# Reading a nanobody interface with a restriction endonuclease

The target is a restriction endonuclease from Novacetimonas, or possibly one domain of it. The binding site spans largely hydrophobic strands and a neighbouring helix rich in charged side chains.

Target sequence: MGEKRKQTSSKTEVHNEPAIEVKSNKVTLTVLNDTIRKKESVGAELIAIVSTQGFTKPAREEAKKRNISVAVIPEAVIIEHRKDREKDKK

Starting nanobody: QVQLVESGGGLVQPGGSLRLSCVASGFISRFNIINWFRQAPGKEREFVAGVNIFLDMTYYADSVKGRFTVSRDDAKNTVYLQMNSLKPEDTGVYYCKRKDIILIDFLWGQGTQVTVSS

Structure prediction before any mutation:
Amino acid sequence: MGEKRKQTSSKTEVHNEPAIEVKSNKVTLTVLNDTIRKKESVGAELIAIVSTQGFTKPAREEAKKRNISVAVIPEAVIIEHRKDREKDKK
Amino acid sequence: QVQLVESGGGLVQPGGSLRLSCVASGFISRFNIINWFRQAPGKEREFVAGVNIFLDMTYYADSVKGRFTVSRDDAKNTVYLQMNSLKPEDTGVYYCKRKDIILIDFLWGQGTQVTVSS
């Protein structure tokens, strides 16, 4: 039963790879819980989440309870990285 | 065309140790994740251990915690997997995978064989 549900998640290509997510929005408790659920539905454990706009206090507390690492990165850094990677591909 | 090359595999007795290397031909970005996987015949490739460079964070599958250690040498663009207290169930082809957490792209190495047998 569960294996058939996982067939739609073939992009992971591997068994039990932990998930690390980057969010462009502020991470509320709802956003965190939705992210956890989506990763679990494809057989992944969320171990870290990075936000460009930060975390609410309930989200930080729930992440800590679940041993999910959190970090904030400025959106400008993400934009610069995407631009640099396009140059490197040439 | 960045490439990853694993090395350091071999035949070892139970309880022994091996150190695997994953060498990148190009620069390893601070936004990269380097994960080690293994694959035994007839099984899916399974996660073993990894490092998130941005968070300076290592993580391990339950089956290897306390026995395996991930480390890196940035000057050599190399990630290591130190494998101690090896067991027959650790046998398989070991692969490194590099993932960019911003771009969500990834790259696989070609693998190195580890055989743990008495």
């Amino acid at each position: 039963m569960g294996e058939k549900r996982k067939q739609t998640s073939s992009k992971t290509e591997v068994h039990n790879e932990p998930a690390i997510e980057v969010k462009s929005n502020k991470v509320t408790l709802t956003v965190l819980n939705d992210t956890i659920r989506k990763k679990e539905s494809v057989g992944a454990e969320l171990i870290a989440i990075v936000s460009t706009q930060g975390f609410t206090k309930p989200a930080r507390e729930e992440a800590k309870k679940r041993n999910i690492s959190v970090a904030v990165i400025p959106e400008a850094v993400i934009i610069e990285h995407r631009k640099d990677r396009e140059k490197d591909k040439k | 065309q960045v490439q990853l090359v694993e090395s350091g595999g071999g035949l070892v007795q139970p309880g022994g140790s091996l150190r695997l290397s994953c060498v990148a031909s190009g620069f390893i970005s601070r936004f990269n994740i380097i994960n080690w996987f293994r694959q035994a015949p007839g099984k899916e490739r399974e996660f073993v251990a990894g490092v998130n460079i941005f968070l300076d964070m290592t993580y391990y599958a339950d089956s290897v915690k306390g026995r395996f250690t991930v480390s890196r040498d940035d000057a050599k663009n190399t990630v290591y997997l130190q494998m101690n207290s090896l067991k027959p169930e650790d046998t398989g082809v070991y692969y490194c995978k590099r993932k960019d957490i911003i771009l969500i792209d990834f790259l696989w190495g070609q693998g190195t064989q580890v055989t743990v047998s008495s």

Nothing here is measured: every structure and every effect on binding is predicted. Numbering runs sequentially along each chain, without an antibody scheme, and residues belong to the binder unless labelled as the target's. In each round, a script mutates the parent sequence, the best design so far.

## CDR2 and CDR3 across the strands and helix

Round 1 changes Phe54 to Ile and Leu103 to Ile. Phe54, in the CDR2 loop, rests on target Val50 and Ile73; Leu103, in CDR3, lies against target Arg82 and Arg85. Would the nanobody bind better or worse?

Result: Neither, predicted binding is similar, and the parent sequence stays. Ile103 keeps both contacts, while Ile54 keeps only target Ile73. Both positions seem to tolerate another hydrophobic shape.

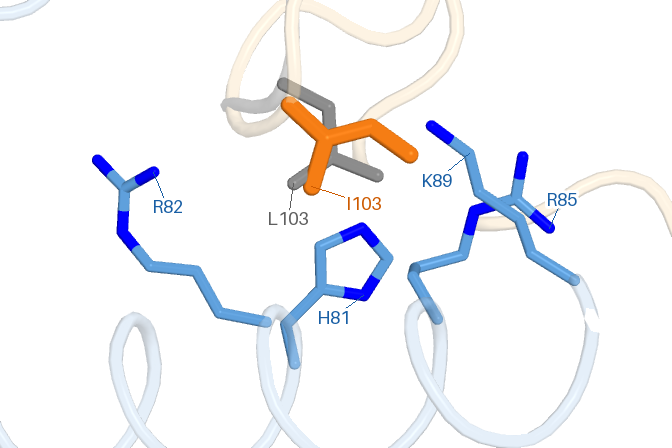
Leu103 to Ile, with the old side chain gray, the new one orange, and target His81, Arg82, Arg85 and Lys89 blue. These views use one predicted model apiece and draw its polar contacts as dashes; the text goes by what most predictions agree on, which may be fewer bonds.

Round 2 pairs Phe54 to Gln, on the same hydrophobic patch, with Lys97 to Ile. Lys97, in CDR3, forms a salt bridge with target Glu17. How would you describe the impact on binding?

Result: Strongly negative, the prediction says. Gln54 still touches target Ile73, but Ile97 finds no lasting partner, and framework contacts with target His15 disappear. The lost salt bridge is a plausible cause, though the polar glutamine may contribute.

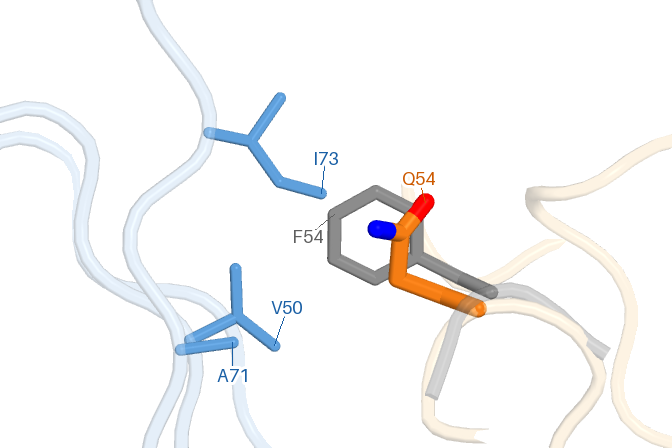
Phe54 to Gln beside target Val50, Ala71 and Ile73.

Round 3 alters the same patch and salt bridge through Phe54 to Tyr and Lys97 to Thr. Would this variant lose its grip?

Result: Yes, its predicted grip loosens greatly. No reliable bound arrangement emerges, so contacts cannot be read. Both variants lacking Lys97 fare badly, suggesting that its charge matters, although neither isolates it.

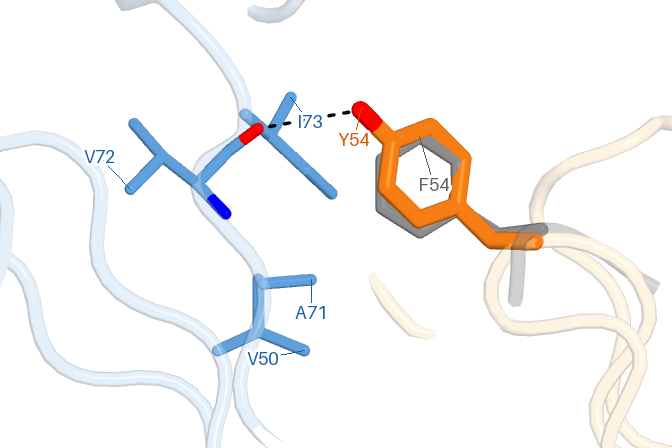
Phe54 to Tyr beside target Val50, Ala71, Val72 and Ile73.

Round 4 changes Met57 to Gln and Asp105 to Glu. Met57 leans on target Ile47, while Asp105 has no steady partner. Does binding survive intact?

Result: Yes, and it is predicted to improve, making this the parent sequence. Gln57 hydrogen-bonds to target Ser69 and the backbone of target Ile47. Glu105 forms a salt bridge with target Arg85, which no longer sits near the binder's like-charged Arg98. Glutamate's extra reach and glutamine's polar tip may both help.

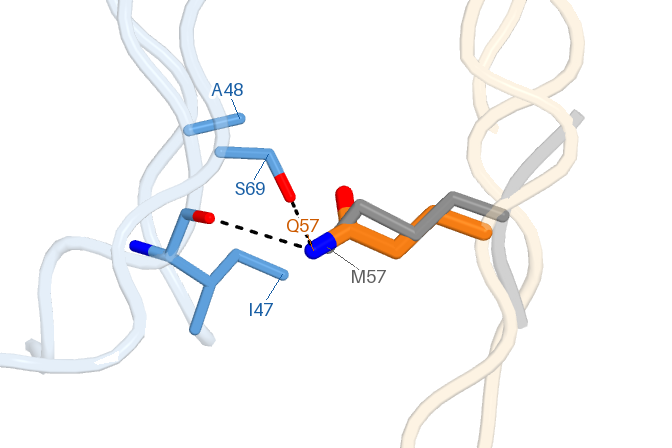
Met57 to Gln beside target Ile47, Ala48 and Ser69.

Round 5 brings Tyr59 to Phe and Asp100 to Tyr. Tyr59 covers target Pro18 and Ile47, and Asp100 hydrogen-bonds to target His81. How do these mutations alter the interaction?

Result: The predicted interaction is greatly diminished, and the nanobody cannot be placed with confidence. A bulky ring may not fit where aspartate meets histidine, though the hydroxyl lost at position 59 could also matter.

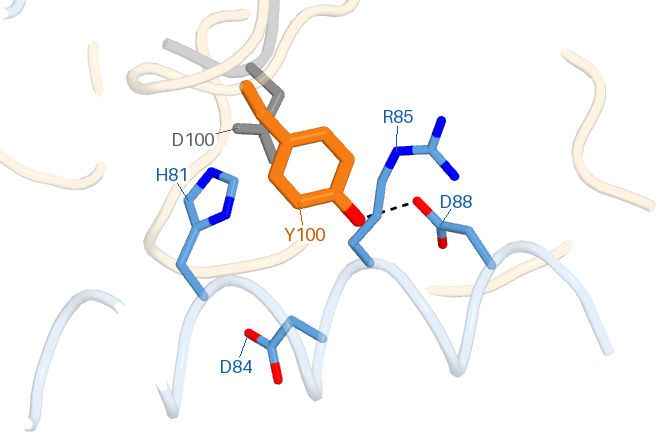
Asp100 to Tyr beside target His81, Asp84, Arg85 and Asp88.

## Around target Ile20 and the helix face

Round 6 changes Phe31 to Asp and Ile33 to Leu in CDR1. Phe31 nestles against target Ile73, Val77 and His81, and Ile33 against target Ile20. Would binding be better or worse?

Result: Far worse, by prediction. The nanobody shifts, both new side chains merely graze the target, and hydrogen bonds to target His15 and Glu17 vanish. A small charged group is probably a poor substitute for a ring on this mostly nonpolar surface.

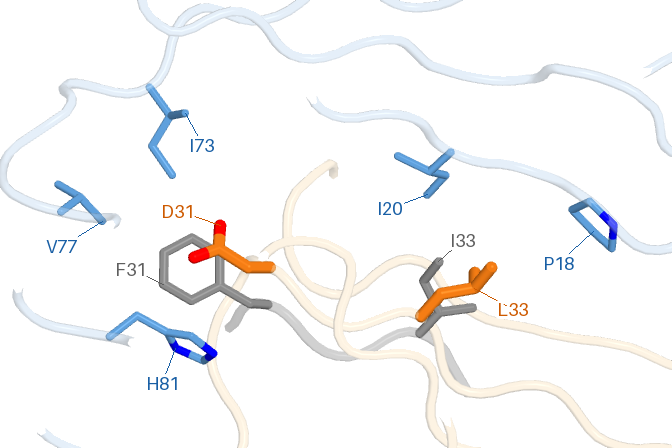
Phe31 to Asp and Ile33 to Leu among target Pro18, Ile20, Ile73, Val77 and His81.

Round 7 makes a single mutation, Ile102 to Leu, where CDR3 meets target Ile78, His81 and Arg82. What impact would you expect?

Result: Negligible in the model, so Ile102 stays. Leu102 touches target Val22, Ile78 and His81, and its backbone hydrogen-bonds to target Arg82. Meanwhile Ile101 lets go of target Val22, so gains and losses may cancel.

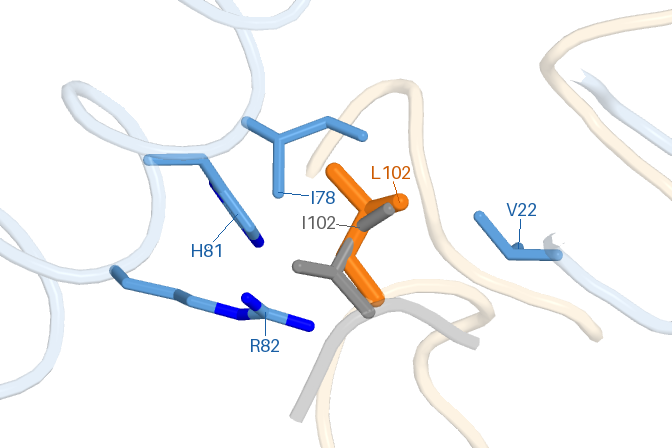
Ile102 to Leu beside target Val22, Ile78, His81 and Arg82.

Round 8 changes Phe31 to Tyr and Ile33 to Phe, enlarging the side chains that meet the target's helix and Ile20. Would the grip loosen?

Result: Yes, it is expected to. Tyr31 loses target Ile73, while Phe33 spreads over target Pro18, Ile20 and Ile47. The nanobody moves and sheds hydrogen bonds elsewhere, perhaps to accommodate the added bulk.

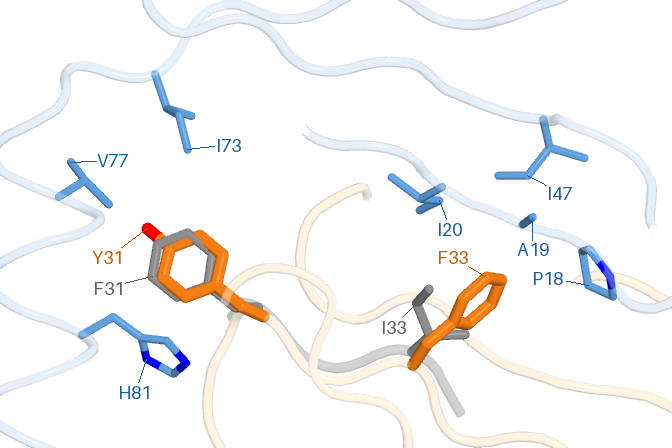
Phe31 to Tyr and Ile33 to Phe among target Pro18, Ile20, Ile47, Ile73, Val77 and His81.

## CDR1 and CDR2 along the strands

Round 9 combines Asn52 to Tyr with Phe54 to Tyr. Asn52 touches target Ile20, and Phe54 covers target Val50 and Ile73. Does binding come through intact?

Result: No, predicted binding weakens sharply. Tyr52 reaches target Ile20, Ala48 and Val50, while Tyr54 sits on target Ala71 and Ile73. Gln57 loses its bond to the target backbone, hinting that the rings crowd CDR2.

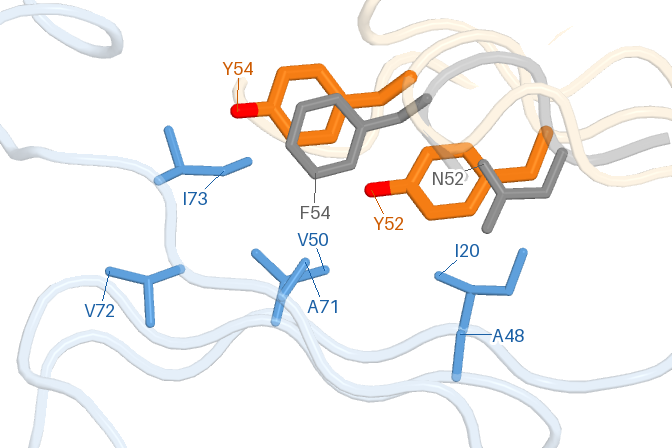
Asn52 to Tyr and Phe54 to Tyr among target Ile20, Ala48, Val50, Ala71 and Ile73.

Round 10 changes Arg30 to Tyr and Leu55 to His. Arg30 only brushes target Val77, as Leu55 does target Ala48, Ser69 and Ala71. What happens to the interaction?

Result: It is diminished in the model. Tyr30 makes no lasting contact, while His55 settles against target Ser69 and Ala71. These contacts do not explain the decline.

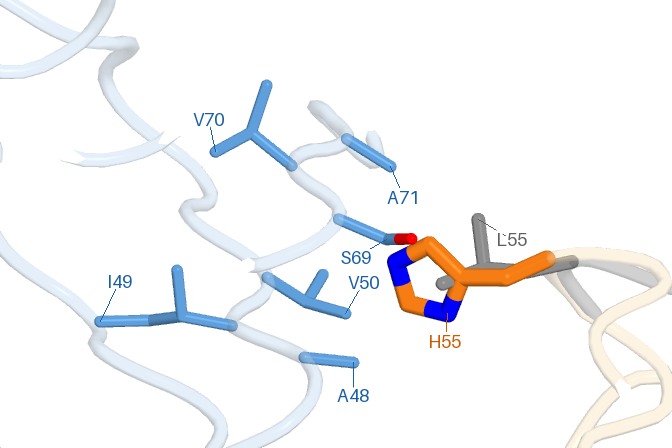
Leu55 to His beside target Ala48, Val50, Ser69 and Ala71.

Round 11 introduces Asn32 to Val and Ile33 to Met. Asn32 has no stable contact, and Ile33 rests on target Ile20. Would the nanobody bind better or worse?

Result: Better, as modelled, and both mutations join the parent sequence. Val32 stays off the target, but Met33 stretches across target Pro18, Ala19 and Ile20, and Phe27 now meets the target helix. This packing apparently outweighs hydrogen bonds lost by Asn35, Phe47 and Gln57, though neither mutation can be credited alone.

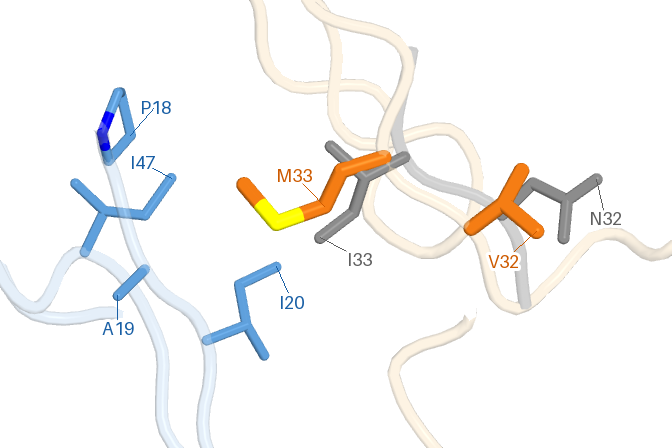
Asn32 to Val and Ile33 to Met with target Pro18, Ala19, Ile20 and Ile47.

Round 12 changes Leu55 to Glu, where the leucine skims target Ala48, Ser69 and Ala71. How would you describe the impact?

Result: Negative, according to the prediction. Glu55 gains a hydrogen bond to target Ser69, which may not repay the cost of partly removing a charge from water.

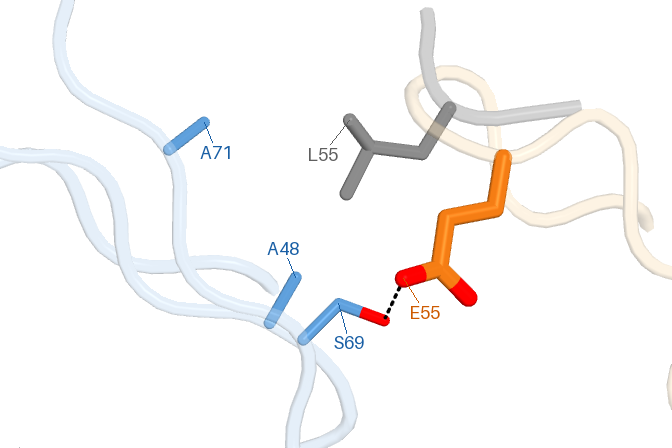
Leu55 to Glu beside target Ala48, Ser69 and Ala71.

## From the target helix across to its strands

Round 13 pairs Phe27 to Tyr with Met33 to Leu. Phe27 lies along target His81, Asp84, Arg85 and Asp88, and Met33 spans target Pro18 through Ile20. Would this variant lose its grip?

Result: Yes, the computed grip is much looser. Tyr27 keeps those helix contacts and adds a hydrogen bond to target His81, but Leu33 reaches only target Ile20. Lost strand coverage looks the likelier cause, although the tyrosine may share responsibility.

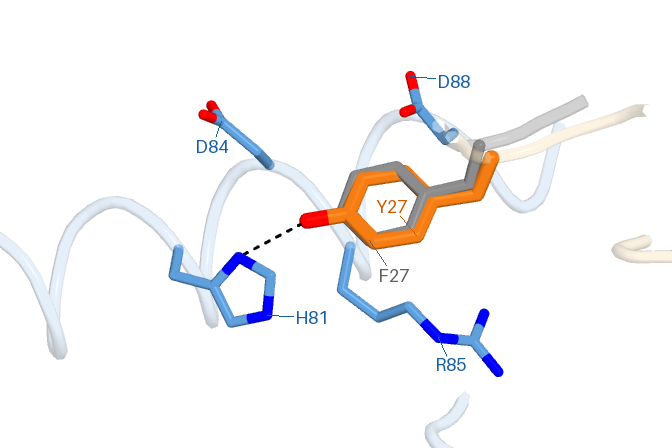
Phe27 to Tyr beside target His81, Asp84, Arg85 and Asp88.

Round 14 changes only Phe54 to Val. The ring currently touches target Val50, Ala71 and Ile73. Does binding survive intact?

Result: Yes, predicted binding is about the same, and the parent sequence keeps Phe54. Val54 just grazes target Ile73, so the ring's packing appears dispensable.

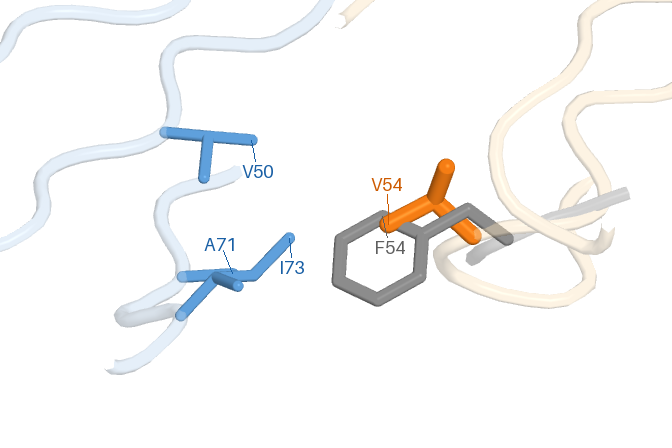
Phe54 to Val beside target Val50, Ala71 and Ile73.

Round 15 changes Asn35 to Thr in CDR1. Asn35 now makes only glancing contact with target Glu17 and Pro18. How does the mutation alter the interaction?

Result: The predicted interaction is enhanced, and Thr35 is carried forward. It has no steady target contact itself, yet Gln57 regains its hydrogen bond to the backbone of target Ile47. The benefit is probably indirect, perhaps through how the loops sit.

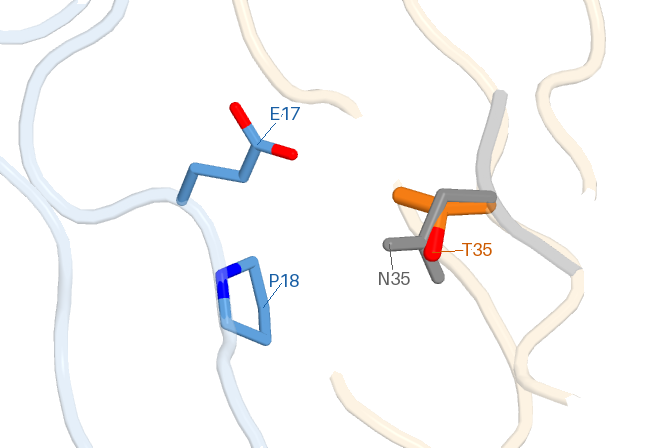
Asn35 to Thr with target Glu17 and Pro18.

Round 16 combines Ser29 to Asn with Phe54 to His. Ser29 lightly touches target His81, and Phe54 rests on target Val50 and Ile73. Would binding be better or worse?

Result: Worse, the model indicates. Asn29 presses against target His81, and His54 keeps only target Ile73. The nanobody shifts and Phe27 loses helix contacts, which may account for the decline.

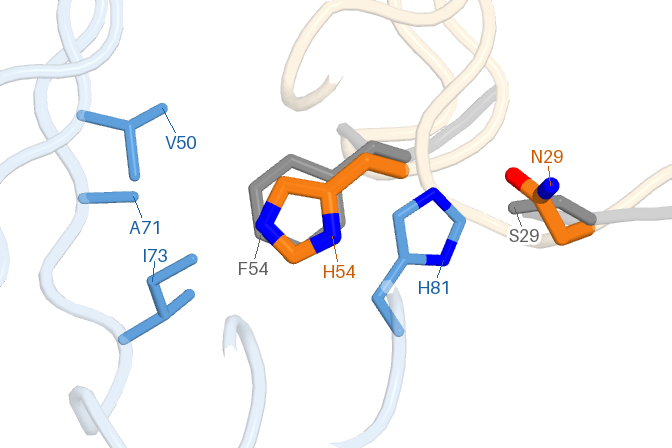
Ser29 to Asn and Phe54 to His with target Val50, Ala71, Ile73 and His81.

## The whole interface

The best design comes from round 15 and is predicted to bind far better than the start. It carries Asn32 to Val, Ile33 to Met, Asn35 to Thr, Met57 to Gln and Asp105 to Glu.

Final nanobody: QVQLVESGGGLVQPGGSLRLSCVASGFISRFVMITWFRQAPGKEREFVAGVNIFLDQTYYADSVKGRFTVSRDDAKNTVYLQMNSLKPEDTGVYYCKRKDIILIEFLWGQGTQVTVSS

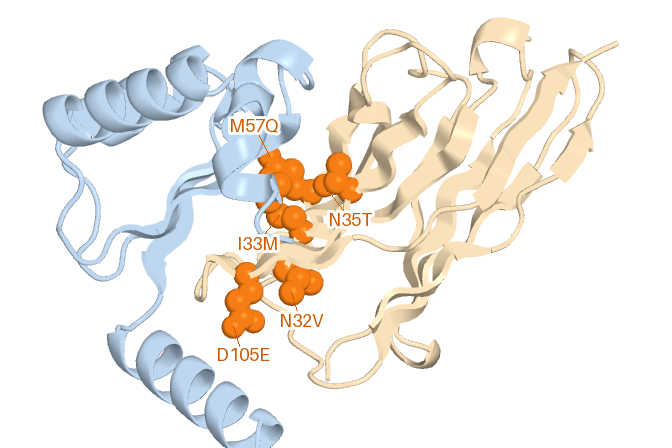
The final complex, with the target pale blue, the binder pale orange, and side chains that differ from the start as orange spheres.

On the strands, the predictions favor nonpolar coverage of target Pro18 through Val22, supplied by flexible Met33, Tyr59 and Ile101. On the helix, they favor designs with aromatic Phe27 and Phe31 and aliphatic residues at 102 and 103. Position 54 accepts Phe, Ile or Val.

Around this packing, the favored designs match polar partners: Lys97 with target Glu17, Glu105 with target Arg85, Asp100 with target His81, and Gln57 with the target's Ser69 and Ile47 backbone. Threonine is preferred to asparagine at 35, even without a direct contact.

The predictions disfavor glutamate at 55. Less certainly, because the mutations come in pairs, they argue against removing Lys97, putting a charge at 31, using Leu or Phe at 33, or placing large rings at 52 or 100. An added contact seems worthwhile only when it outweighs what it disturbs elsewhere.